The target is the polyketide synthase-like phosphopantetheine-binding domain-containing protein from *Microcystis aeruginosa*.

Target sequence: MESFQLSPNGKVDRKVLPIPDKNPLSLTENYVAPRTAIEEVLAVIWAEILEVERVGIEDDFFLLGGHSLKAIQLISKIRQTLEIEISVRQLFNHSTISQLTQVMIKLVGNEGLLNEIAVTVQEISQLSPEEVQALLSQS

Starting binder, an 83-residue minibinder: PPPFSEEEREFLEDLRGGGEGFPSPMMAYTQLLEGVYFRMEDPRDKERLLRHAEAYDRMPEEEQKREYRRLGEEFLEEERRRQ

Co-folded model of the target and the binder:
């Protein structure tokens, strides 16, 4: 099924709502860039799920167009990428990257460890398919 | 699929009853999705559920409230039939 048939929505939303504009200033007036590896990883995941060019760490997931579907996709992607189990209630109560990061630090129990996990994710995401295959072949 | 745990069943009963403690229809429905989506094994069932979520997100709020109550009852009834 092509969920993007409605994502013209995108369609109406593109015309009247907080429309993703080629000018980043019109997306958010108070863009705050990621400051840590975990914030960078989450910003990439959020931008992918929300289908926007970039996400600041103080941007609210639901104000950027997050709904029930995208919330489940976000939680699923976080579990897949970071192996951290975020609940729906946690996302609704901590709906910015900065807030959710604080929840994740508590779940992992160590901010340094969380950022080491994030650095590893970033390093793997920069590998070419050939490099990933070579790495898997070492074992 | 595995039967619902006691906590999951209590959640579905609350959802069916209108969910006084839920902050919004979107949160109530998304919690329903969390409880069901990740326990599904068949990718086609998961895709159907996500398609329902797309439709749900477009419903007016009063329709959303009726829908999640209906879904709470439907999932509890389906579990009874499997036992």
């Amino acid at each position: 099924m092509e969920s993007f048939q409605l994502s013209p929505n995108g369609k109406v939303d593109r015309k009247v709502l907080p429309i993703p504009d080629k000018n980043p200033l019109s997306l958010t007036e108070n863009y705050v860039a990621p400051r840590t590896a975990i914030e960078e990883v989450l910003a990439v995941i959020w931008a992918e799920i929300l289908e926007v060019e970039r996400v600041g760490i103080e941007d609210d997931f639901f104000l950027l167009g997050g709904h029930s579907l995208k919330a489940i996709q976000l939680i699923s992607k976080i579990r897949q990428t970071l192996e951290i189990e975020i609940s729906v209630r946690q996302l609704f109560n901590h709906s910015t990257i900065s807030q959710l990061t604080q929840v994740m630090i508590k779940l992992v129990g160590n901010e340094g460890l969380l950022n080491e996990i994030a650095v590893t994710v970033q390093e793997i995401s920069q590998l070419s398919p050939e490099e990933v295959q070579a790495l898997l072949s070492q074992s | 699929p595995p039967p619902f745990s006691e906590e999951e069943r209590e959640f579905l009963e609350d959802l069916r009853g209108g969910g006084e403690g839920f902050p919004s229809p979107m949160m109530a429905y998304t919690q329903l999705l969390e409880g069901v989506y990740f326990r599904m094994e068949d990718p086609r069932d998961k895709e159907r559920l996500l398609r329902h979520a797309e439709a749900y997100d477009r419903m007016p709020e009063e329709e959303q409230k009726r829908e999640y109550r209906r879904l709470g009852e439907e999932f509890l009834e389906e579990e009874r039939r499997r036992q």

Every structure and every change in binding here comes from a computer model's predictions, and none has been tested at the bench.

## Q31→F

Is binding impaired when the starting binder, our first reference, takes the replacement Q31→F? Yes, the prediction is weaker binding, and the reference stays. Q31 sits on the binder's helix 2, where it rests against the target's V88. With F31 the model offers no pose to trust, so the contacts can't tell us why. Phenylalanine is bulkier and far less polar than glutamine, and perhaps this arrangement has no good place for it.

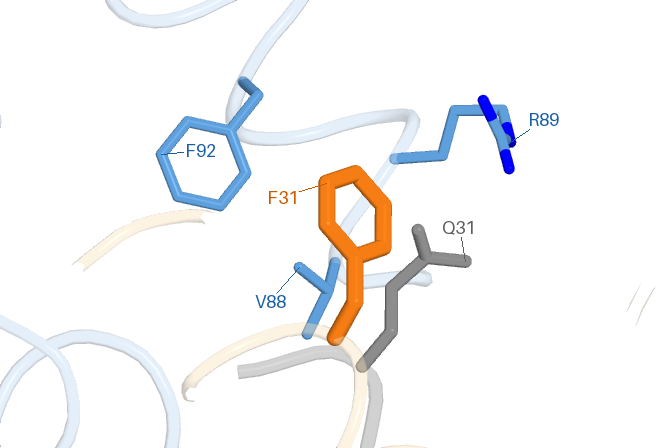
Q31→F in close-up, with the old side chain in gray, the new one in orange and the target's V88, R89 and F92 in blue. Here and below, any dashes link polar atoms that lie close in one sampled model; a bond that most other predictions lack is treated as absent in the text.

## Y56→L

Weaker or stronger: the binder with Y56→L? Weaker, by prediction, so the reference is unchanged. Y56, on the binder's helix 3, makes only a slight contact with the target's S68. Leucine gives up both the aromatic ring and the polar hydroxyl, and either could matter. But so small a contact hardly accounts for the loss, and the new side chain has no reliable modelled position.

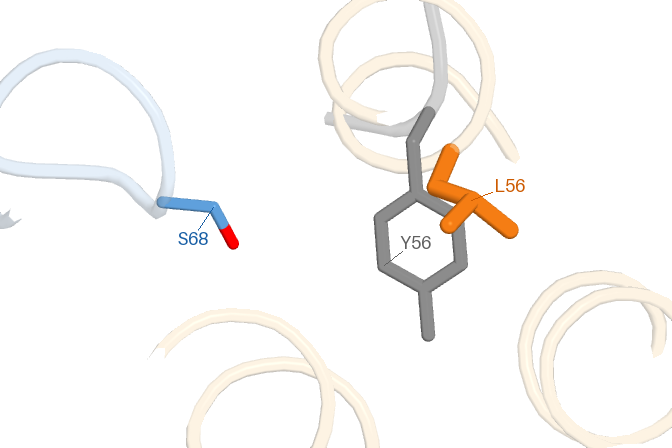
Y56→L, with the mutant laid onto the earlier design's pose, near the target's S68.

## L33→F

What is the predicted binding outcome of L33→F? A reduction, and the reference stays as it was. L33, on helix 2 of the binder, packs against the target's S68 and I72. Phenylalanine is also hydrophobic, so greasiness alone isn't enough here. Its larger ring may simply be too big for the spot, though the model gives no dependable pose to confirm that.

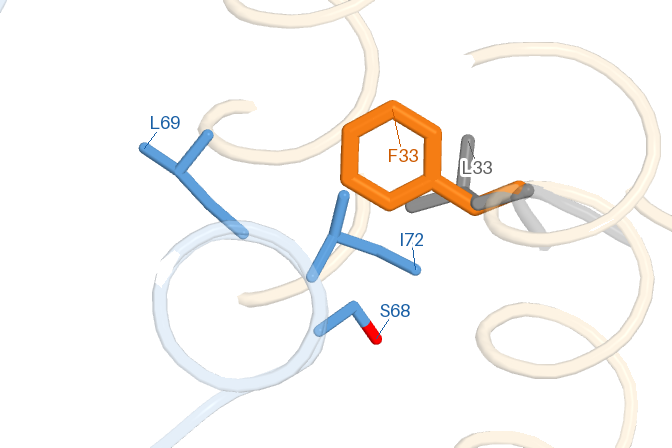
L33→F, with the mutant laid onto the earlier design's pose, beside the target's S68, L69 and I72.

## F38→L

True or false: the F38→L mutant is predicted to outperform the reference in binding the target? False, it would underperform, and the reference is kept. F38 lies on the binder's helix 2 and covers the target's I75, S76 and R79. Leucine is still hydrophobic, but it is smaller and has no aromatic ring, so it probably covers this patch less well. Its own position is not confidently modelled.

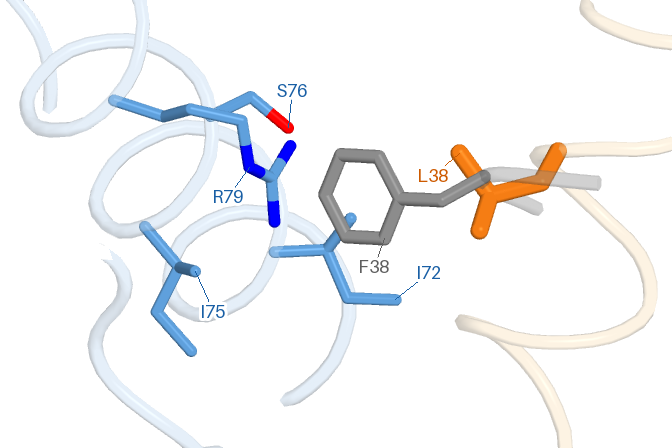
F38→L beside the target's I72, I75, S76 and R79.

## T30→S

Tighter or looser predicted binding after T30→S? Neither, really; the two come out about level, and the reference remains. T30, on helix 2, hydrogen-bonds to the target's S68 and packs on S68, I72, V88 and F92. S30 keeps the hydrogen bond and the packing on V88 and F92, but loses the packing on S68 and I72 as the pose shifts. Both side chains carry a hydroxyl, which may be why so little changes.

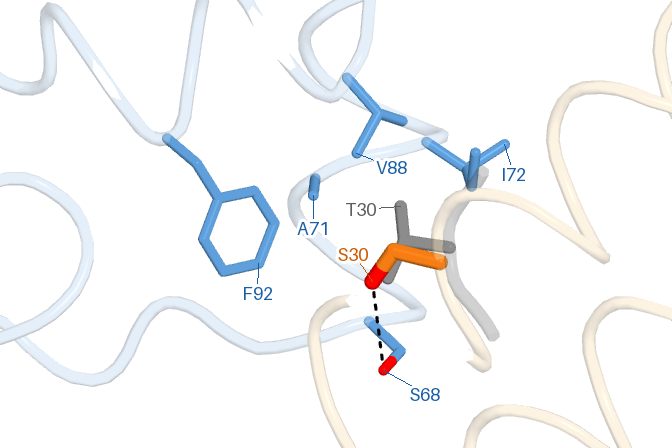
T30→S beside the target's S68, A71, I72, V88 and F92.

## A53→V

Before I put A53→V on the order sheet, tell me: is it expected to hurt binding to the target? Yes, binding suffers in the prediction, and the reference holds. A53 is a small residue on the binder's helix 3, lying against the target's L69. Valine is only a little larger, yet the model can't settle on a pose for it. One plausible reading is that there is little spare room here.

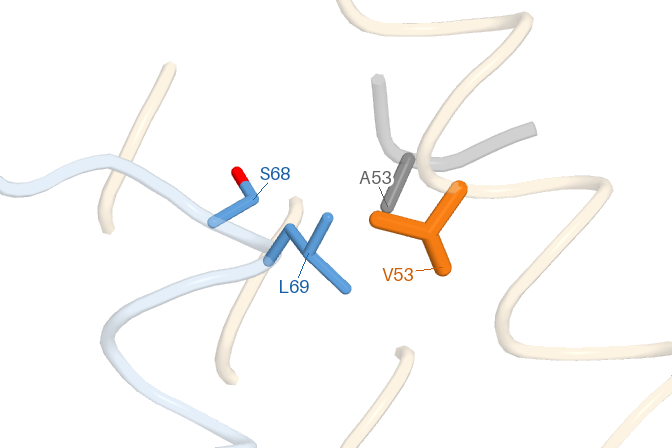
A53→V beside the target's S68 and L69.

## Y68→L

Is binding impaired by Y68→L? Not at all; it is predicted to be enhanced, and this mutant becomes the new reference. Now look for the reason at the interface, and you won't find one. Position 68, on the binder's helix 4, has no steady contact with the target before or after. The one recorded change is a loss: the binder's Q31 no longer packs on the target's V88. The contacts leave this gain unexplained.

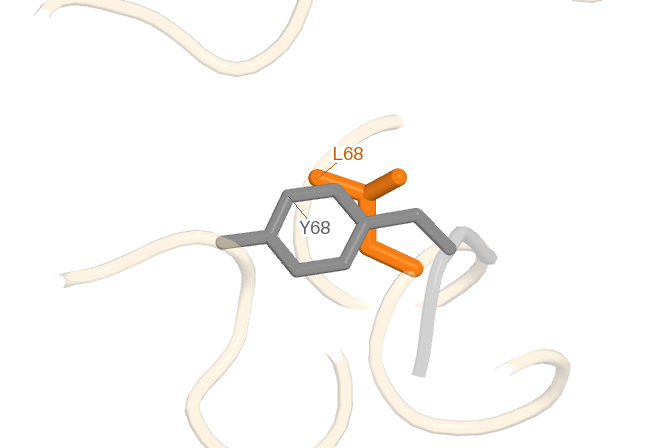
Y68→L, with no target residue close enough to be drawn.

## F38→Q

With L68 now in the reference, is the binder weaker or stronger with F38→Q? Weaker, the model predicts, and the reference stays. F38 packs on the target's I72, I75, S76 and R79; Q38 has no steady contact at all. Nearby, the binder's T30 loses its hydrogen bond to S68. E34 loses its packing on S87 and its hydrogen bond to the backbone of V88, though it gains packing on I72. Like leucine before it, glutamine lacks the large aromatic ring, and that probably costs contact here.

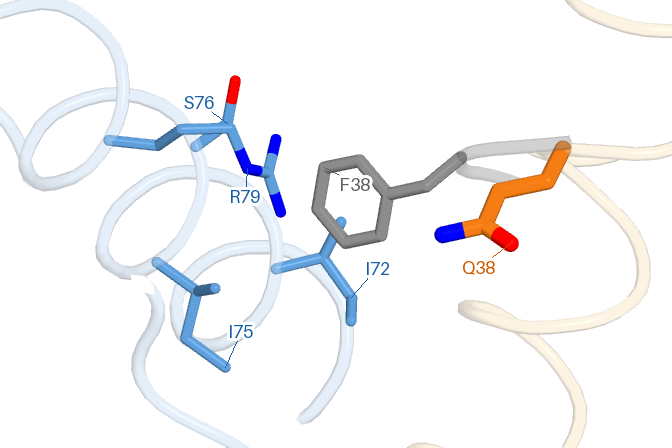
F38→Q beside the target's I72, I75, S76 and R79.

## S24→L

What is the predicted binding outcome of S24→L? An improvement, and L24 joins L68 in the reference. S24 sits in a binder loop and has no steady contact with the target; L24 packs on the target's I19, one hydrophobic side chain against another. The pose shifts too. The binder's own F4 now packs on the target's F4, and the binder's E8 packs on the target's F4 and Q5. The gain may come from L24 itself, from the shift, or from both.

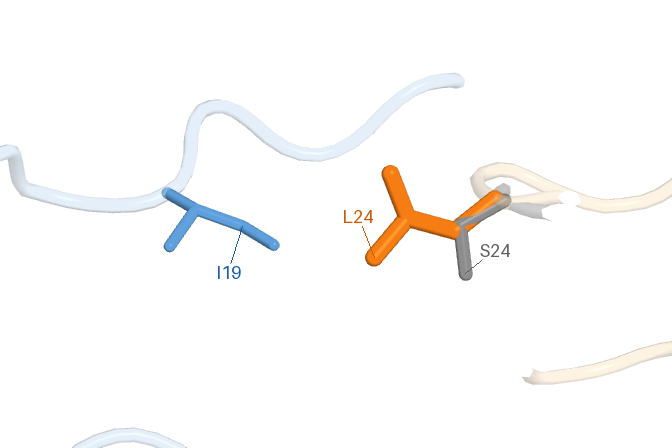
S24→L, with the old binder laid onto the new pose, beside the target's I19.

## Y29→S

True or false: the Y29→S mutant is predicted to outperform the reference? False, it would underperform by a wide margin, so the reference stands. Y29, on helix 2 of the binder, packs on the target's S68. Serine is much smaller and has no ring, so it likely leaves that contact unfilled. The model finds no convincing pose for it.

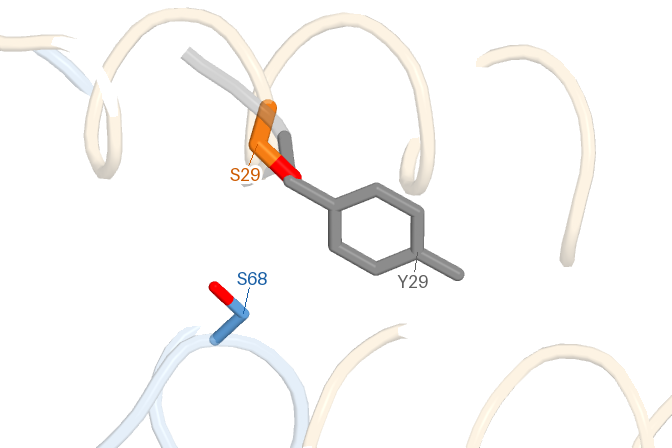
Y29→S beside the target's S68.

## Q31→F, again

Tighter or looser predicted binding after Q31→F, now that the reference carries L68 and L24? Tighter, this time, and F31 enters the reference. In the shifted pose, Q31 had been packing on the target's L6 and V12. F31 reaches V12, L17, V88, R89 and F92, a largely hydrophobic group that suits an aromatic ring. The binder's F22 also gains packing on R14 and L17, and P23 on L17, while M26 loses packing on S68 and E34 on S87. The same replacement did worse in the starting binder, so its value seems to depend on its surroundings.

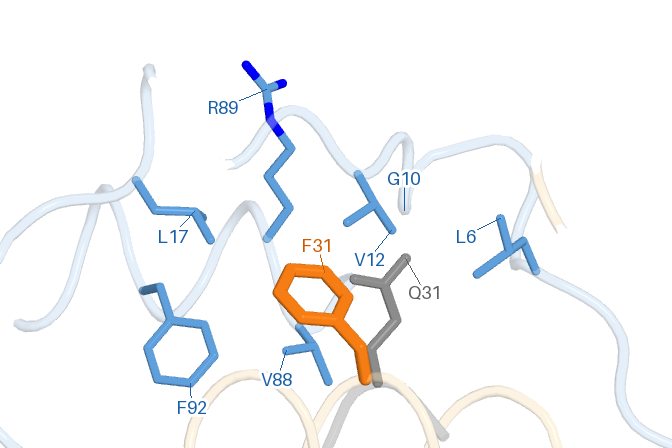
Q31→F in the later reference, beside the target's L6, G10, V12, L17, V88, R89 and F92.

## G35→Y

Before I put G35→Y on the order sheet, tell me: is it predicted to hurt binding? Yes, binding suffers, and the reference is kept. G35, on helix 2, shares a backbone-to-backbone hydrogen bond with the target's Q5. Y35 has no steady contact, and the pose shifts. The binder's E8 loses its packing on Q5 and L6, and D14 loses its salt bridge with the target's R14; E34 regains packing on S87. Swapping the smallest residue for a bulky one probably crowds this close approach.

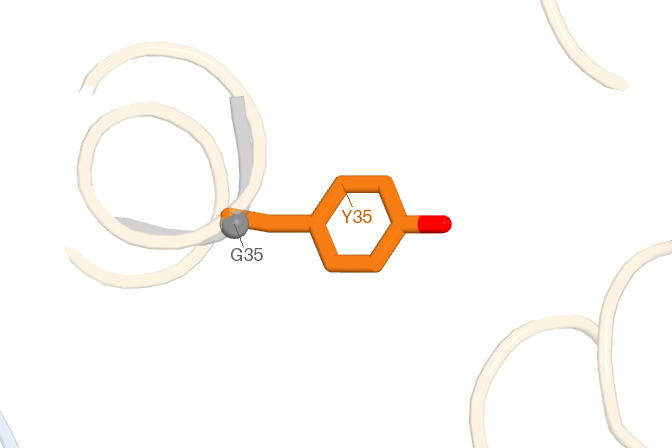
G35→Y, with the old binder laid onto the new pose and no target residue close enough to be drawn.

## A53→L

Is binding impaired by A53→L? Yes, badly, according to the prediction, and the reference stays. A53 still lies against the target's L69, and L53 has no trustworthy pose. Valine did worse here in the starting binder, and the larger leucine does far worse in this one. Both results fit a site that favors a small side chain.

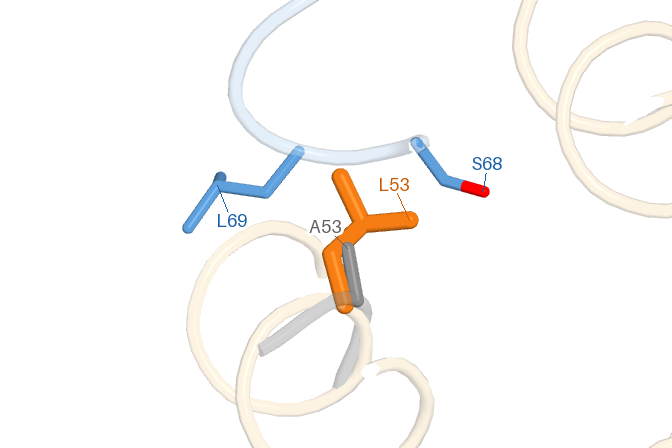
A53→L, with the mutant laid onto the earlier design's pose, beside the target's S68 and L69.

## M26→P

Weaker or stronger: the binder with M26→P? Much weaker, by prediction, so nothing changes in the reference. M26, on helix 2, packs on the target's F62, H67 and F92, and its backbone hydrogen-bonds to S68. Proline is shorter and tends to disrupt helices, so both roles are probably at risk. No reliable pose emerges to show which one fails.

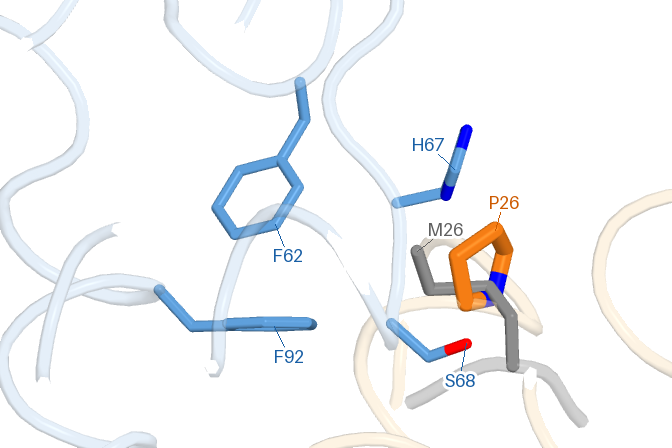
M26→P beside the target's F62, H67, S68 and F92.

## D57→Q

What is the predicted binding outcome of D57→Q? A large reduction, and the reference remains. D57, on helix 3, is busy: it hydrogen-bonds to the target's H67 and S68, packs on both, and its side chain also hydrogen-bonds to the backbone of S68 and L69. Glutamine is polar too, but longer and uncharged, and it probably can't stand in for the compact, negative aspartate. Its modelled placement is uncertain.

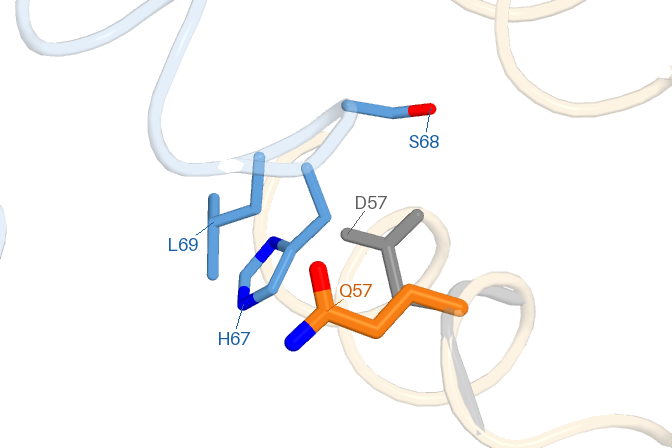
D57→Q, with the mutant laid onto the earlier design's pose, beside the target's H67, S68 and L69.

## M40→R

True or false: the M40→R mutant is predicted to outperform the reference? False, it would fall far short, and the reference holds. M40 sits in a binder loop and packs on the target's E2. Shouldn't a positive arginine welcome a negative glutamate? On charge alone, yes, so charge doesn't explain the loss. With no dependable pose for R40, the cause stays open.

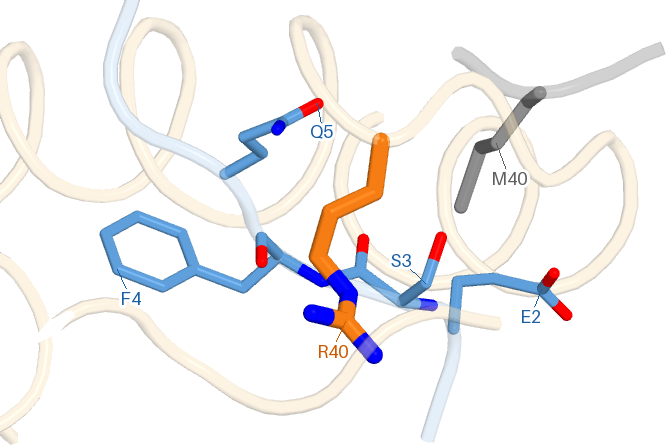
M40→R, with the mutant laid onto the earlier design's pose, beside the target's E2, S3, F4 and Q5.

## L24→S

Tighter or looser predicted binding after L24→S, which undoes an earlier replacement? Neither, really; it comes out about level, and L24 stays in the reference. L24 now packs on the target's P20, and S24 loses that contact. Elsewhere the binder's E7 gains a salt bridge with the target's K11, which may offset the loss. Leucine helped before F31 was present; with F31 in place, it no longer makes a clear difference.

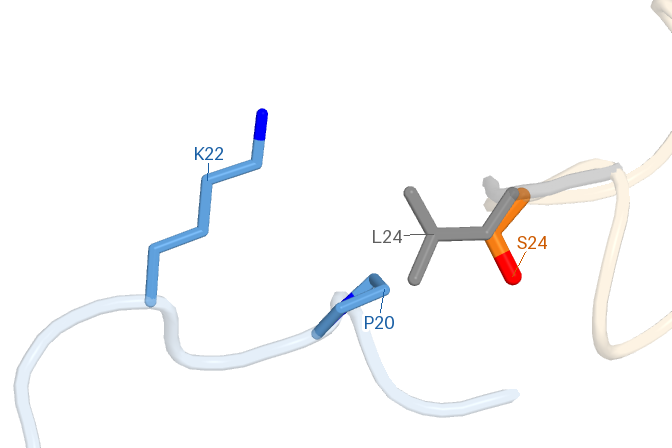
L24→S beside the target's P20 and K22.

## Y29→H

Before I put Y29→H on the order sheet, tell me: is it expected to hurt binding? Yes, severely, and the reference is unchanged. H29 gains a hydrogen bond to the target's S68 but loses tyrosine's packing there. The binder's M26 loses its backbone hydrogen bond to S68, and D57 loses both its hydrogen bond to H67 and its packing on it. Histidine, like serine, is smaller than tyrosine, so size may matter more here than one added hydrogen bond.

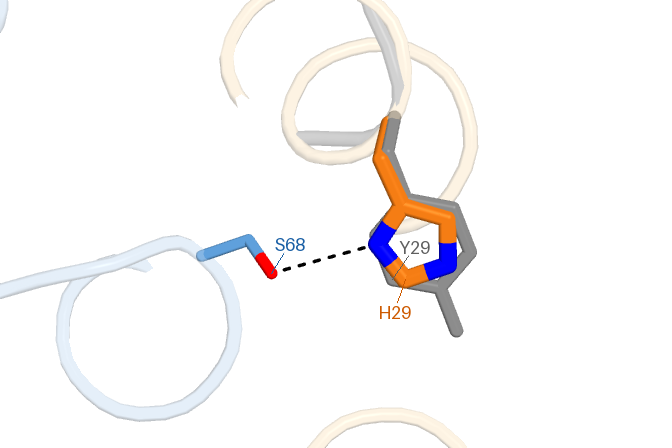
Y29→H beside the target's S68.

## F75→M

Is binding impaired by F75→M? No, it is predicted to be preserved, and the reference keeps F75. This residue, on the binder's helix 4, packs on the target's M1 and F4, and M75 does the same. The binder's V36 gains packing on M1, while E78 comes close to E2, which carries the same charge. Both side chains are large and hydrophobic, which may be all this spot asks for.

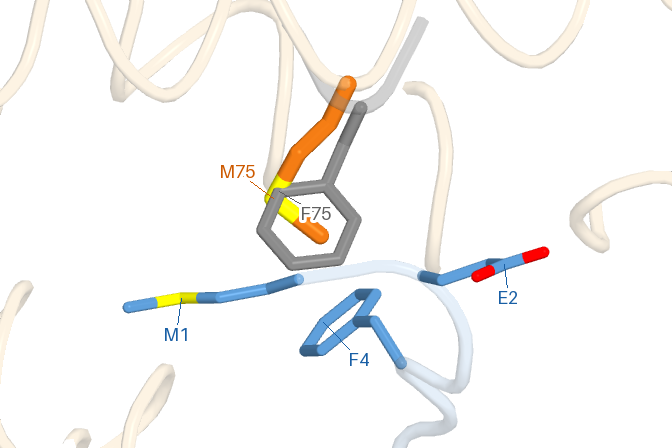
F75→M beside the target's M1, E2 and F4.

## What this target wants

The best design overall carries Y68→L, S24→L and Q31→F, and it is predicted to bind far better than the starting binder.

Final binder: PPPFSEEEREFLEDLRGGGEGFPLPMMAYTFLLEGVYFRMEDPRDKERLLRHAEAYDRMPEEEQKRELRRLGEEFLEEERRRQ

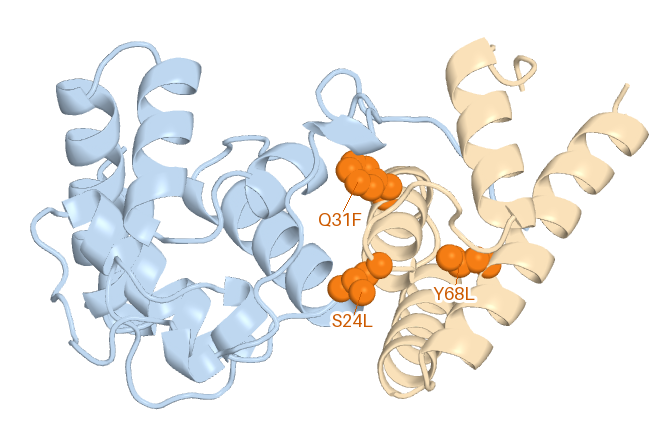
The whole final complex, with the target in pale blue, the binder in pale orange and the side chains that differ from the start as orange spheres.

So what do the predictions favor? Around the target's S68, they favor keeping Y29 large and aromatic, D57 as aspartate, and a small hydroxyl residue at 30, where threonine and serine do equally well. M26 belongs here too, though only proline has been tried in its place. Against I72, I75, S76 and R79, they favor phenylalanine at 38 over leucine or glutamine. L33 is preferred to phenylalanine.

Where the binder comes close, small is better: alanine at 53 facing L69, and glycine at 35 beside Q5. Along the target's first residues, 75 accepts phenylalanine or methionine, while M40 is best left alone, for reasons the contacts don't reveal.

Two lessons carry a caution. Phenylalanine at 31 suits the hydrophobic group around V12, L17, V88 and F92, but is favored only after L68 and L24 are in place, and the predictions don't separate their effects. Leucine at 24 helps at first, then matters little once F31 is there. And L68 helps without touching the target, a reminder that an interface doesn't explain everything.

What to avoid, then, is added bulk at 35 and 53, lost aromatic size at 29 and 38, proline at 26, and any trade of D57 for glutamine.